# Editing a minibinder against human NSE3

The target is the MAGE domain of human non-structural maintenance of chromosomes element 3 homolog (NSE3).

Target sequence: LELKVSELVQFLLIKDQKKIPIKRADILKHVIGDYKDIFPDLFKRAAERLQYVFGYKLVELEPKSNTYILINTLEPVEEDAEMRGDQGTPTTGLLMIVLGLIFMKGNTIKETEAWDFLRRLGVYPTKKHLIFGDPKKLITEDFVRQRYLEYRRIPHTDPVDYEFQWGPRTNLETSKMKVLKFVAKVHNQDPKDWPAQYCEA

Starting binder sequence: FLEALVKAFEKIQSEEGVTEEEVQLRFWYKIGPNFTYKNVSKNPKVKKLRKKFFRLLKKLNDAIENGDSEEEIDDLYDQVRDALKEVVDAALAQ

The predicted pose of the binder on its target:
């Protein structure tokens, strides 16, 4: 029993490295095997261990999807976290900006509009980026595969155009309020860019 | 919202002596959110063992992605399993 709990935890953590959603069928096939009768108990125990040891919450991606992800139980950043030196990932910042664009445009944005804005920040769909590598792949493939974004063809477009929406992982890991707080934090981290003072100093 | 982000970017870009590469580094590392794990243990032993575990886990996944030998992948898998047990045992002992 304990060995199977450990195997399940290890399997989930290995799969989570790429942030690929984990199917119940794959868990049953590769970890549980003949122990299907005790799977609910093993699953519960593995979830408890992930939370206690690593701070991860094991959640179902969508209702009755039998597909799971690990979400980090994020602590609020009450002060300038840059001074604490934990982690600031540019990739997460890019994701948050894209989520914000989607939200502010009415919960969907055309791909062309998103790239028009991102080019203003030096992020191009056709050029390698010092930090992001291939931004087109990162946004349209990696974030989509991880289920942070949905990337869907807009019907009746010629040439073919696509749109982005929030994916189910985003709805579990964050919220419209957290995205807005991220934007507000960016403003406060640069006193020279303080909106009120910038307009007429 | 969008205007504020662009203005912050343009301000860095306008600074004297700043290269395009430096603009990208300053902007993206400045705006990136910082996250901390929900702290389940501040025990130095548990923290050290957790770091070891994630280092080995990354090595395992890199080995799989690079198509390393089955022997190396199996060895890394065993090391990850052993490191996981150490972290769990240390966390439960506190």
């Amino acid at each position: 029993l304990e060995l199977k709990v450990s195997e399940l935890v290890q399997f989930l953590l290995i799969k989570d490295q790429k942030k690929i959603p984990i199917k119940r069928a794959d868990i049953l096939k590769h970890v549980i095997g003949d122990y299907k009768d005790i799977f609910p108990d093993l699953f519960k125990r593995a979830a408890e261990r992930l939370q206690y040891v690593f701070g991860y919450k094991l959640v179902e991606l969508e209702p009755k999807s039998n597909t799971y992800i690990l979400i980090n139980t994020l602590e609020p950043v009450e002060e300038d976290a840059e001074m604490r030196g934990d982690q600031g990932t540019p990739t997460t910042g890019l994701l948050m900006i894209v989520l914000g664009l989607i939200f502010m445009k009415g919960n969907t944005i055309k791909e062309t509009e998103a790239w028009d804005f991102l080019r203003r920040l030096g992020v191009y769909p056709t050029k390698k980026h010092l930090i992001f590598g291939d931004p087109k792949k990162l946004i349209t493939e990696d974030f989509v595969r991880q289920r942070y974004l949905e990337y869907r063809r807009i019907p009746h477009t010629d040439p073919v155009d696509y749109e982005f929406q929030w994916g189910p992982r985003t709805n579990l890991e964050t919220s419209k309020m957290k995205v807005l707080k991220f934007v507000a934090k960016v403003h406060n981290q640069d006193p020279k860019d303080w909106p009120a003072q910038y307009c007429e100093a | 919202f969008l205007e504020a982000l662009v203005k912050a970017f343009e301000k860095i870009q306008s600074e004297e002596g700043v290269t395009e590469e430096e603009v990208q580094l300053r902007f993206w590392y400045k705006i990136g959110p910082n996250f901390t794990y929900k702290n389940v243990s501040k025990n130095p032993k548990v923290k050290k063992l957790r770091k070891k575990f994630f280092r080995l886990l990354k090595k395992l996944n890199d080995a799989i992605e690079n198509g390393d030998s089955e022997e190396e992948i199996d060895d890394l898998y065993d090391q990850v399993r052993d490191a996981l047990k150490e972290v769990v045992d240390a966390a439960l002992a506190q």

All structures and binding effects described here are computed predictions, not measurements.

## Trial 1: L25A + Y37K + Q94N

L25A + Y37K + Q94N leaves predicted binding about the same, so the starting design remains the parent sequence, the best so far. In binder helix 2, A25 gives up leucine's packing against target L130 and only grazes I131. On the binder's strand, K37 trades target N72 for L74, P76 and M83, which may offset that loss. The binder's terminal residue hardly reaches target Y52 in either form.

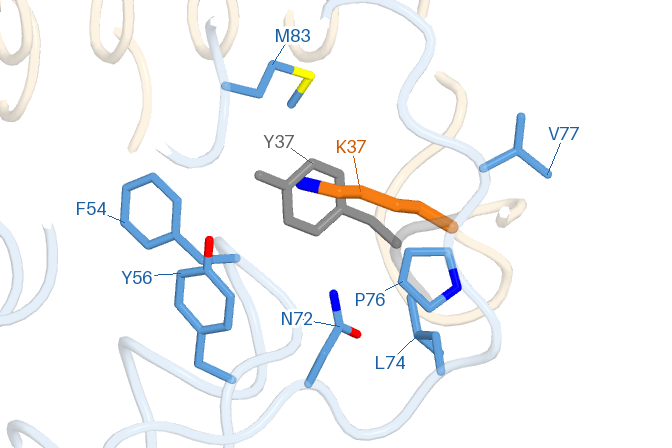
Y37K is shown with the old side chain gray, the new one orange, and target residues including N72, L74, P76 and M83 blue. The close-ups each come from a single predicted structure, whose polar contacts are dashed; the description keeps to bonds found in a majority of the models.

## Trial 2: F9Y + N34F + V87L

With F9Y + N34F + V87L, the design is about as likely to bind, by the model, and the edits are dropped. Y9 in helix 1 keeps an aromatic ring against target L121. Loop residue F34 meets target R84 and Q87, while L87 in helix 4 reaches target V53 as well as F54. Contacts elsewhere both form and break, with no clear net benefit.

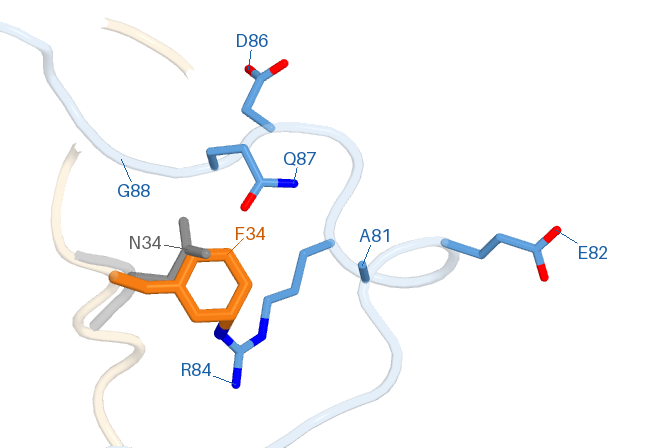
N34F is drawn with target residues including R84, Q87 and G88.

## Trial 3: A91F

A91F is predicted to improve binding and enters the parent sequence. The alanine, in helix 4, touches target V53 and makes a backbone hydrogen bond to Y52. Phenylalanine lacks that bond but lies against both residues. Its large ring probably covers this aromatic and aliphatic patch better than a methyl group can. Binder Y37 and V40 also gain contact with target P76 and L74, respectively.

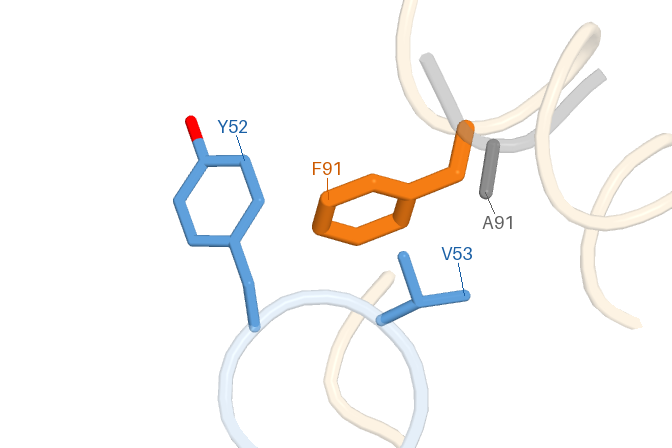
A91F appears beside target Y52 and V53.

## Trial 4: P33N

P33N makes little difference to predicted binding and is not kept. The loop proline rests on target T92, whereas asparagine only brushes target Q87 and G88. Neither the T92 contact nor the rigidity of the proline ring seems essential here.

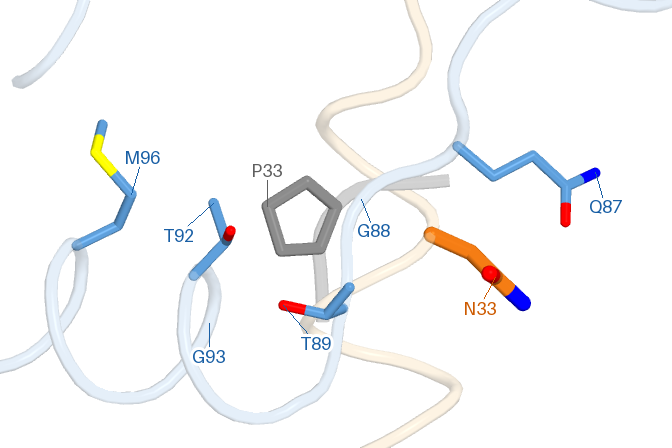
P33N is shown near target Q87, G88 and T92.

## Trial 5: G32N + V40W + F53V

G32N + V40W + F53V is predicted to impair binding severely, and the parent sequence stands. Before the edits, loop residue G32 lies at the edge of target T89 and G93, loop residue V40 nestles against target V53, F54 and L74, and F53 in helix 3 meets target L13 and F54.

The variant cannot be placed reliably on the target, so its contacts are unknown. Tryptophan may crowd the hydrophobic patch, valine may underfill it, or the loop may need glycine's flexibility.

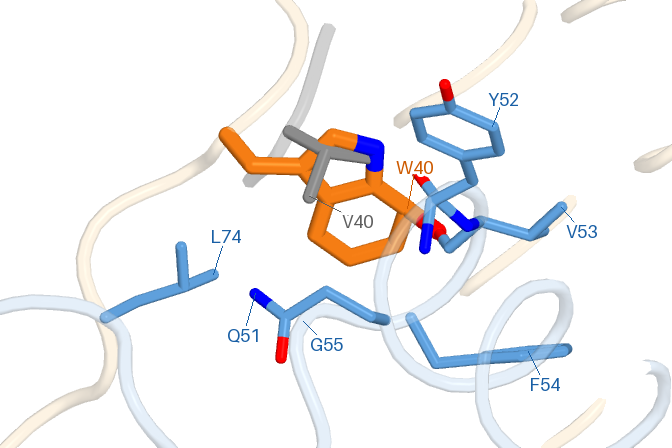
V40W is shown with target V53, F54 and L74.

## Trial 6: W28A + T36V

Predicted binding holds roughly steady with W28A + T36V, and neither edit is retained. W28 in helix 2 spans target L94, I97, L121, V123, I131 and F132, of which alanine reaches only I131 and F132. On the strand, V36 preserves the backbone hydrogen bond with target V77 and exchanges E79 for D80, R84 and Q87. Binder L5 gains target L121, but the contacts do not fully explain why so much lost packing is tolerated.

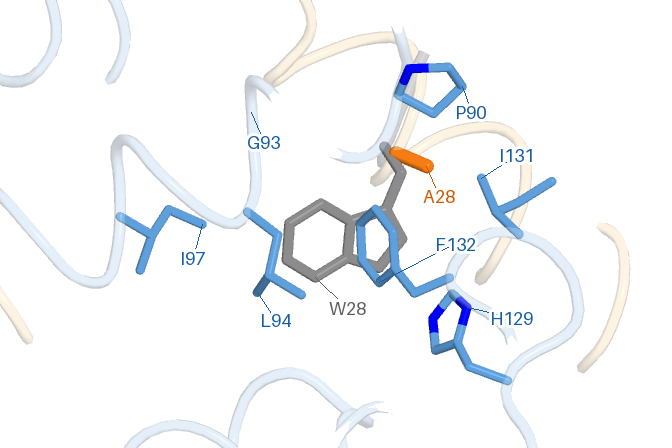
W28A is drawn among target L94, I97, I131 and F132.

## Trial 7: V40M

By the model, V40M leaves the design about as likely to bind, so the parent sequence keeps valine. Methionine in this loop still touches target F54 and L74, and meets G55 in place of V53. A flexible hydrophobic side chain appears to do much the same job as the compact one.

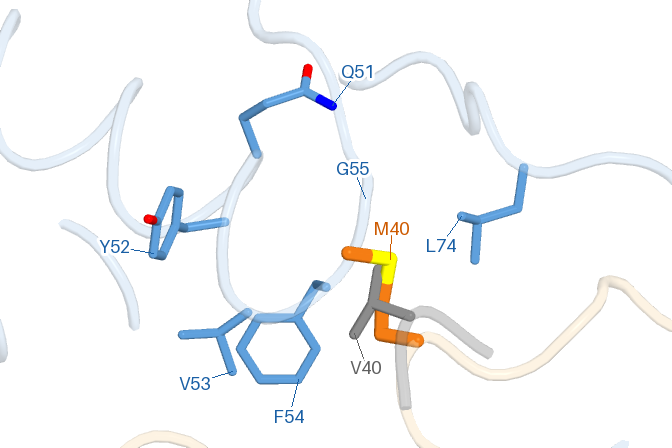
V40M appears with target V53, F54, G55 and L74.

## Trial 8: T36V + V87L

T36V + V87L has no clear effect on predicted binding and is set aside. Valine resembles threonine in shape, and V36 keeps both the strand's backbone bond with target V77 and its contact with E79, suggesting that the hydroxyl is dispensable. In helix 4, L87 again adds target V53 to its contact with F54, without evident benefit.

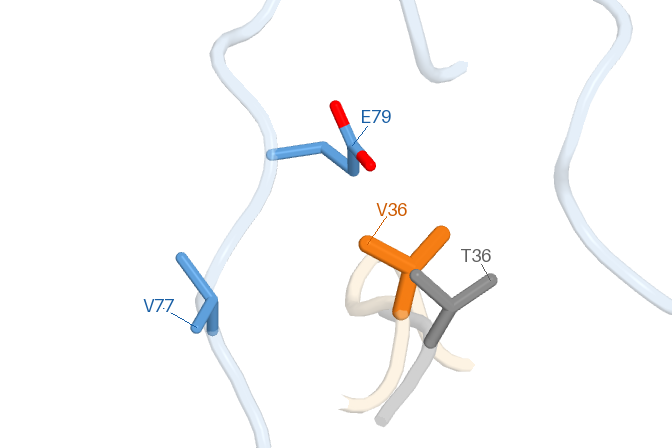
T36V is shown beside target V77 and E79.

## Trial 9: P33L + Y77N

P33L + Y77N makes the design less likely to bind, by the model, and is discarded. Loop position 33 switches from target T92 to R84. In helix 4, Y77 lies against target Q10 and I14 and bonds to Q10 through its backbone, while asparagine offers a hydrogen bond to Q10 without the packing. Binder F1 also loses target I97 and H187. The cost cannot be assigned to either edit alone.

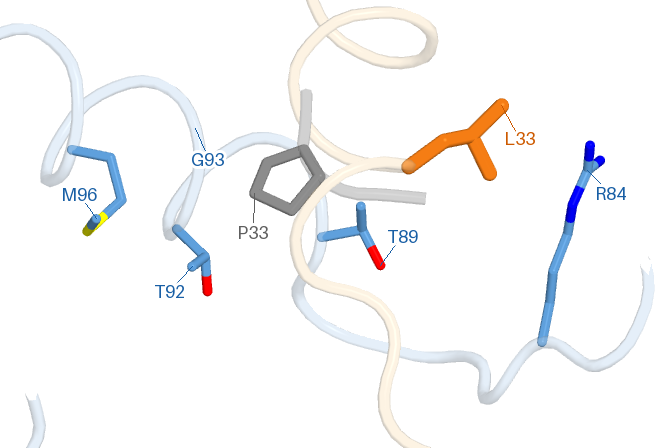
P33L is drawn with target R84, T89 and T92.

## Trial 10: F9Y + F35L

The binding prediction is essentially unchanged by F9Y + F35L, and the parent sequence stays as it is. Y9 in helix 1 again holds target L121. On the strand, F35 touches target P76, whereas the smaller leucine touches T92. Exchanging one modest packing contact for another seems to be an even trade.

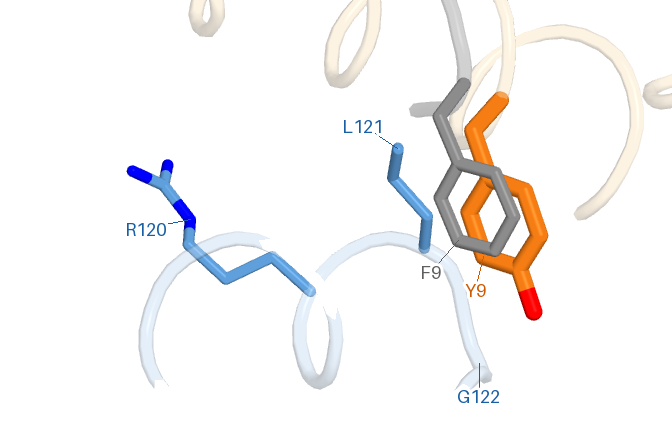
F9Y appears next to target R120, L121 and G122.

## Trial 11: F9Y + E21I + K38Y

With F9Y + E21I + K38Y, the design is far less likely to bind, by the model, and the edits are rejected. In the parent sequence, F9 meets target L121, E21 in helix 2 meets target L130, and loop residue K38 lies along target E75 and V77, pairing its backbone with that of E75.

No dependable bound structure emerges for the variant. Earlier tolerance of F9Y casts suspicion on E21I or K38Y. Removing a positive charge beside acidic target E75 is one plausible cause, but it is not tested alone.

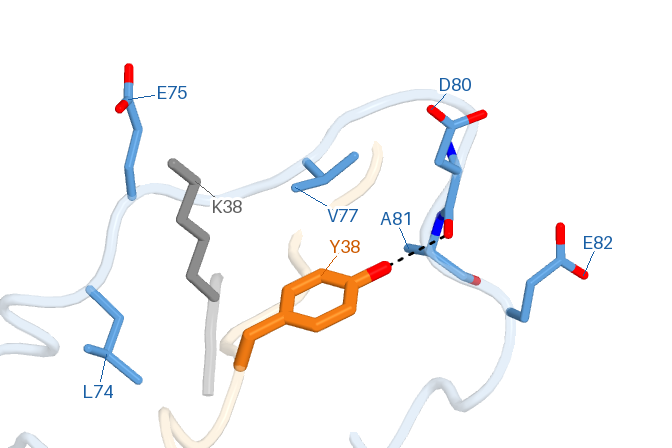
K38Y is shown with target L74, E75 and V77.

## Trial 12: Q24T + Y77T

Q24T + Y77T is predicted to be roughly neutral for binding and is not carried forward. Q24 in helix 2 hydrogen-bonds to target H129 and the backbone of L121, while the shorter threonine instead touches I131. In helix 4, T77 loses target I14 and scarcely reaches Q10. The tyrosine's packing thus appears dispensable in this setting, so its loss alone is an unconvincing explanation for trial 9.

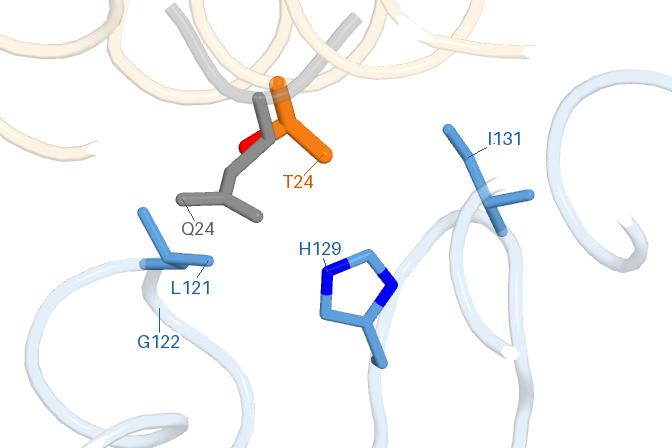
Q24T is drawn with target L121, G122, H129 and I131.

## Trial 13: L2E + K58R

L2E + K58R makes the design more likely to bind, by the model, and both edits join the parent sequence. In helix 1, E2 keeps leucine's contacts with target L101 and F117 and adds a salt bridge to K105. Glutamate suits such a site because its methylene groups can pack while its carboxylate reaches a positive charge. R58 in helix 3 only skims target Q17, as lysine does, and Q87. The salt bridge is the likelier explanation, although the edits are not separated.

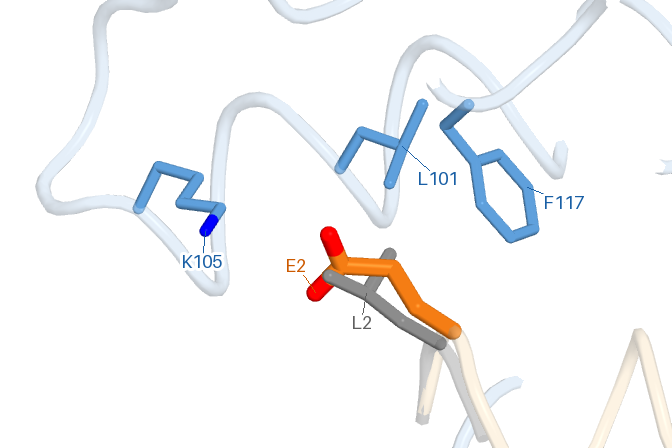
L2E appears with target L101, K105 and F117.

## Trial 14: W28A + N39L

Little changes in predicted binding with W28A + N39L, so the parent sequence is retained. A28 in helix 2 again keeps only target I131 and F132 from tryptophan's broad hydrophobic footprint. Loop position 39 remains at the fringe of target L74. As in trial 6, binder L5 gains target L121 and binder Q24 bonds to the backbone of target L130, so small rearrangements may compensate for the missing ring.

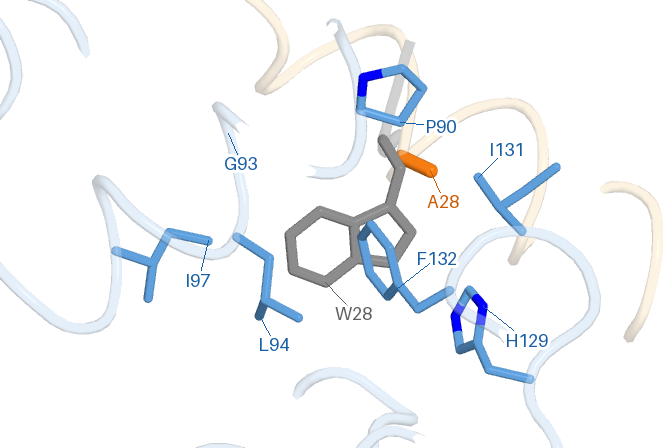
W28A is shown with target P90, L94, I97, I131 and F132.

## Trial 15: F35W

F35W is predicted to impair binding and is dropped. The strand's phenylalanine rests on target P76. Tryptophan instead lies against target A81, pairs with its backbone and hydrogen-bonds to T92. Meanwhile, binder Y37 loses target P76, binder L57 loses target L13, and binder E3 loses its salt bridge to target R120. The larger ring may win its local bonds at the expense of the wider fit.

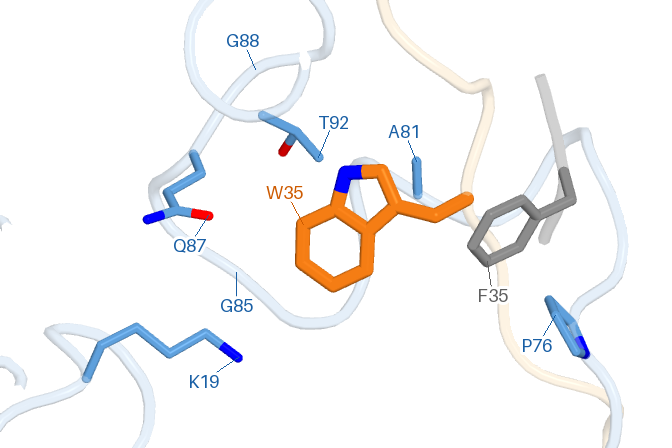
F35W is drawn with target P76, A81 and T92.

## Trial 16: E3W

By the model, E3W leaves the design less likely to bind, and the parent sequence keeps glutamate. E3 in helix 1 forms a salt bridge with target R120, whereas tryptophan finds no lasting contact. Loss of the charge pair is the probable cause, and new bonds from binder N34 to the backbone of target E79 and D80 apparently do not make up for it.

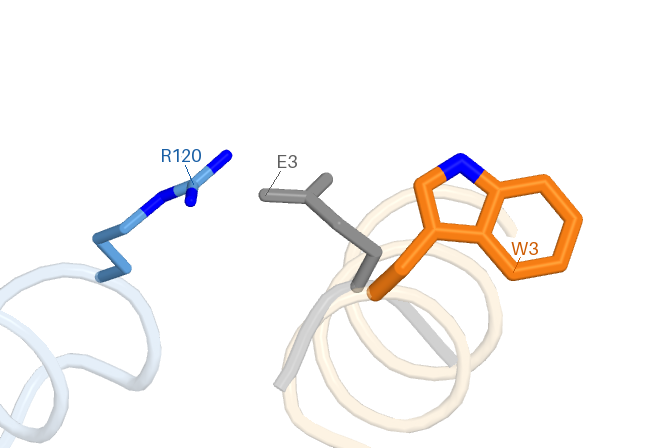
E3W is shown with target R120.

## Trial 17: Y29R + I31F + L84N

Y29R + I31F + L84N is predicted to impair binding, so none of the edits is kept. In helix 2, R29 preserves contact with target P90, and F31 settles against target I97, F182 and V186, which isoleucine only grazes. In helix 4, N84 replaces leucine's packing against target V9, Q10 and F54 with a hydrogen bond to the backbone of S6. A polar amide in this largely hydrophobic site is a likely liability, though the other edits may contribute.

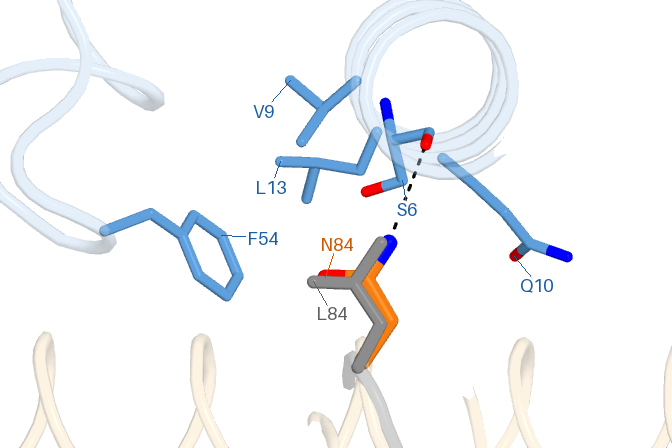
L84N appears among target S6, V9, Q10, L13 and F54.

## Trial 18: L25I + K47I + L57I

L25I + K47I + L57I is predicted to improve binding, and all three edits are adopted. I25 in helix 2 keeps target L130 but loses I131. In helix 3, position 47 has no persistent target contact before or after, and I57 meets target L13, I14 and Q17 just as leucine does. Nearby, binder N61 gains a hydrogen bond to target Q17. Isoleucine's different branching may adjust the fit, but the contacts do not reveal which edit matters.

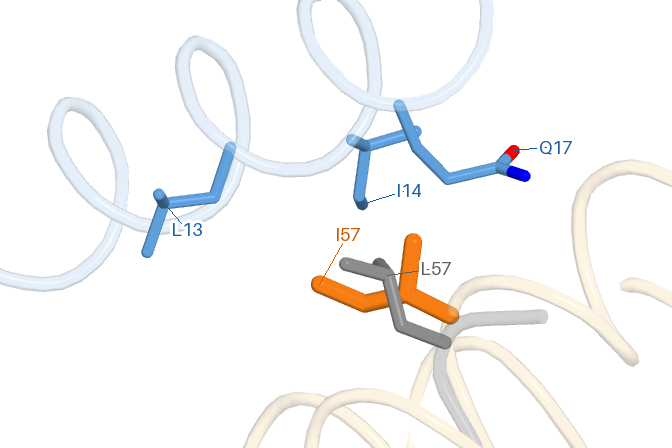
L57I is drawn with target L13, I14 and Q17.

## The design with L2E + L25I + K47I + L57I + K58R + A91F

The best design combines the edits of trials 3, 13 and 18. By the model, it is far more likely to bind than the starting design, and its interface is predicted with moderate confidence.

Final binder sequence: FEEALVKAFEKIQSEEGVTEEEVQIRFWYKIGPNFTYKNVSKNPKVIKLRKKFFRLIRKLNDAIENGDSEEEIDDLYDQVRDALKEVVDAFLAQ

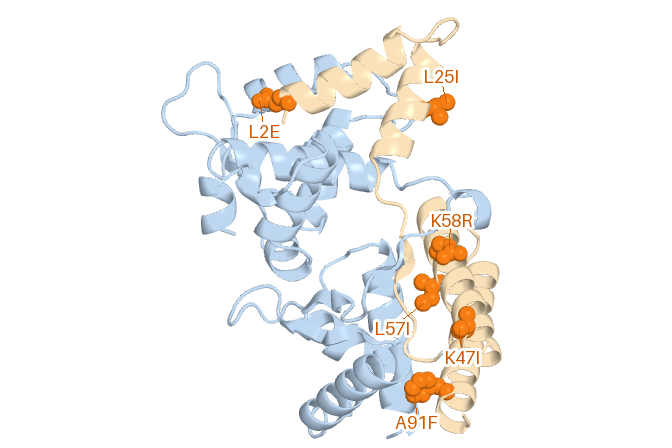
The final complex shows the target in pale blue and the binder in pale orange, with side chains that differ from the start as orange spheres.

## What this target wants from a binder

The predictions favor broad hydrophobic packing bordered by complementary charges. Binder V40, F53, F54, I57, L84 and V87 cover the surface around target L13 and F54, where nonpolar side chains of about these sizes appear suitable. At binder position 91, phenylalanine is favored over alanine against target Y52 and V53, the only improvement traced to a single edit.

Binder F1, L5, F9, F27 and W28 cover another hydrophobic region, around target I97, F117, L121 and V186. At its edge, the predictions favor glutamate at binder position 3, and probably at position 2, where it can pair with target R120 and K105, respectively. The E3 salt bridge is not seen in every structure, however, including the final one. Binder T36 and K38 also pair their backbones with target V77 and E75. Position 36 accepts valine, while lysine at 38 adds a salt bridge in the final design.

Extensive contact does not always make a residue essential, since variants with smaller side chains at binder Q24 or W28 fare about as well. The predictions argue most directly against tryptophan at binder positions 3 and 35. With less certainty, because the edits come in groups, they also discourage a polar residue at 84, the pair P33L + Y77N, and the severely damaging combinations that contain V40W + F53V or E21I + K38Y.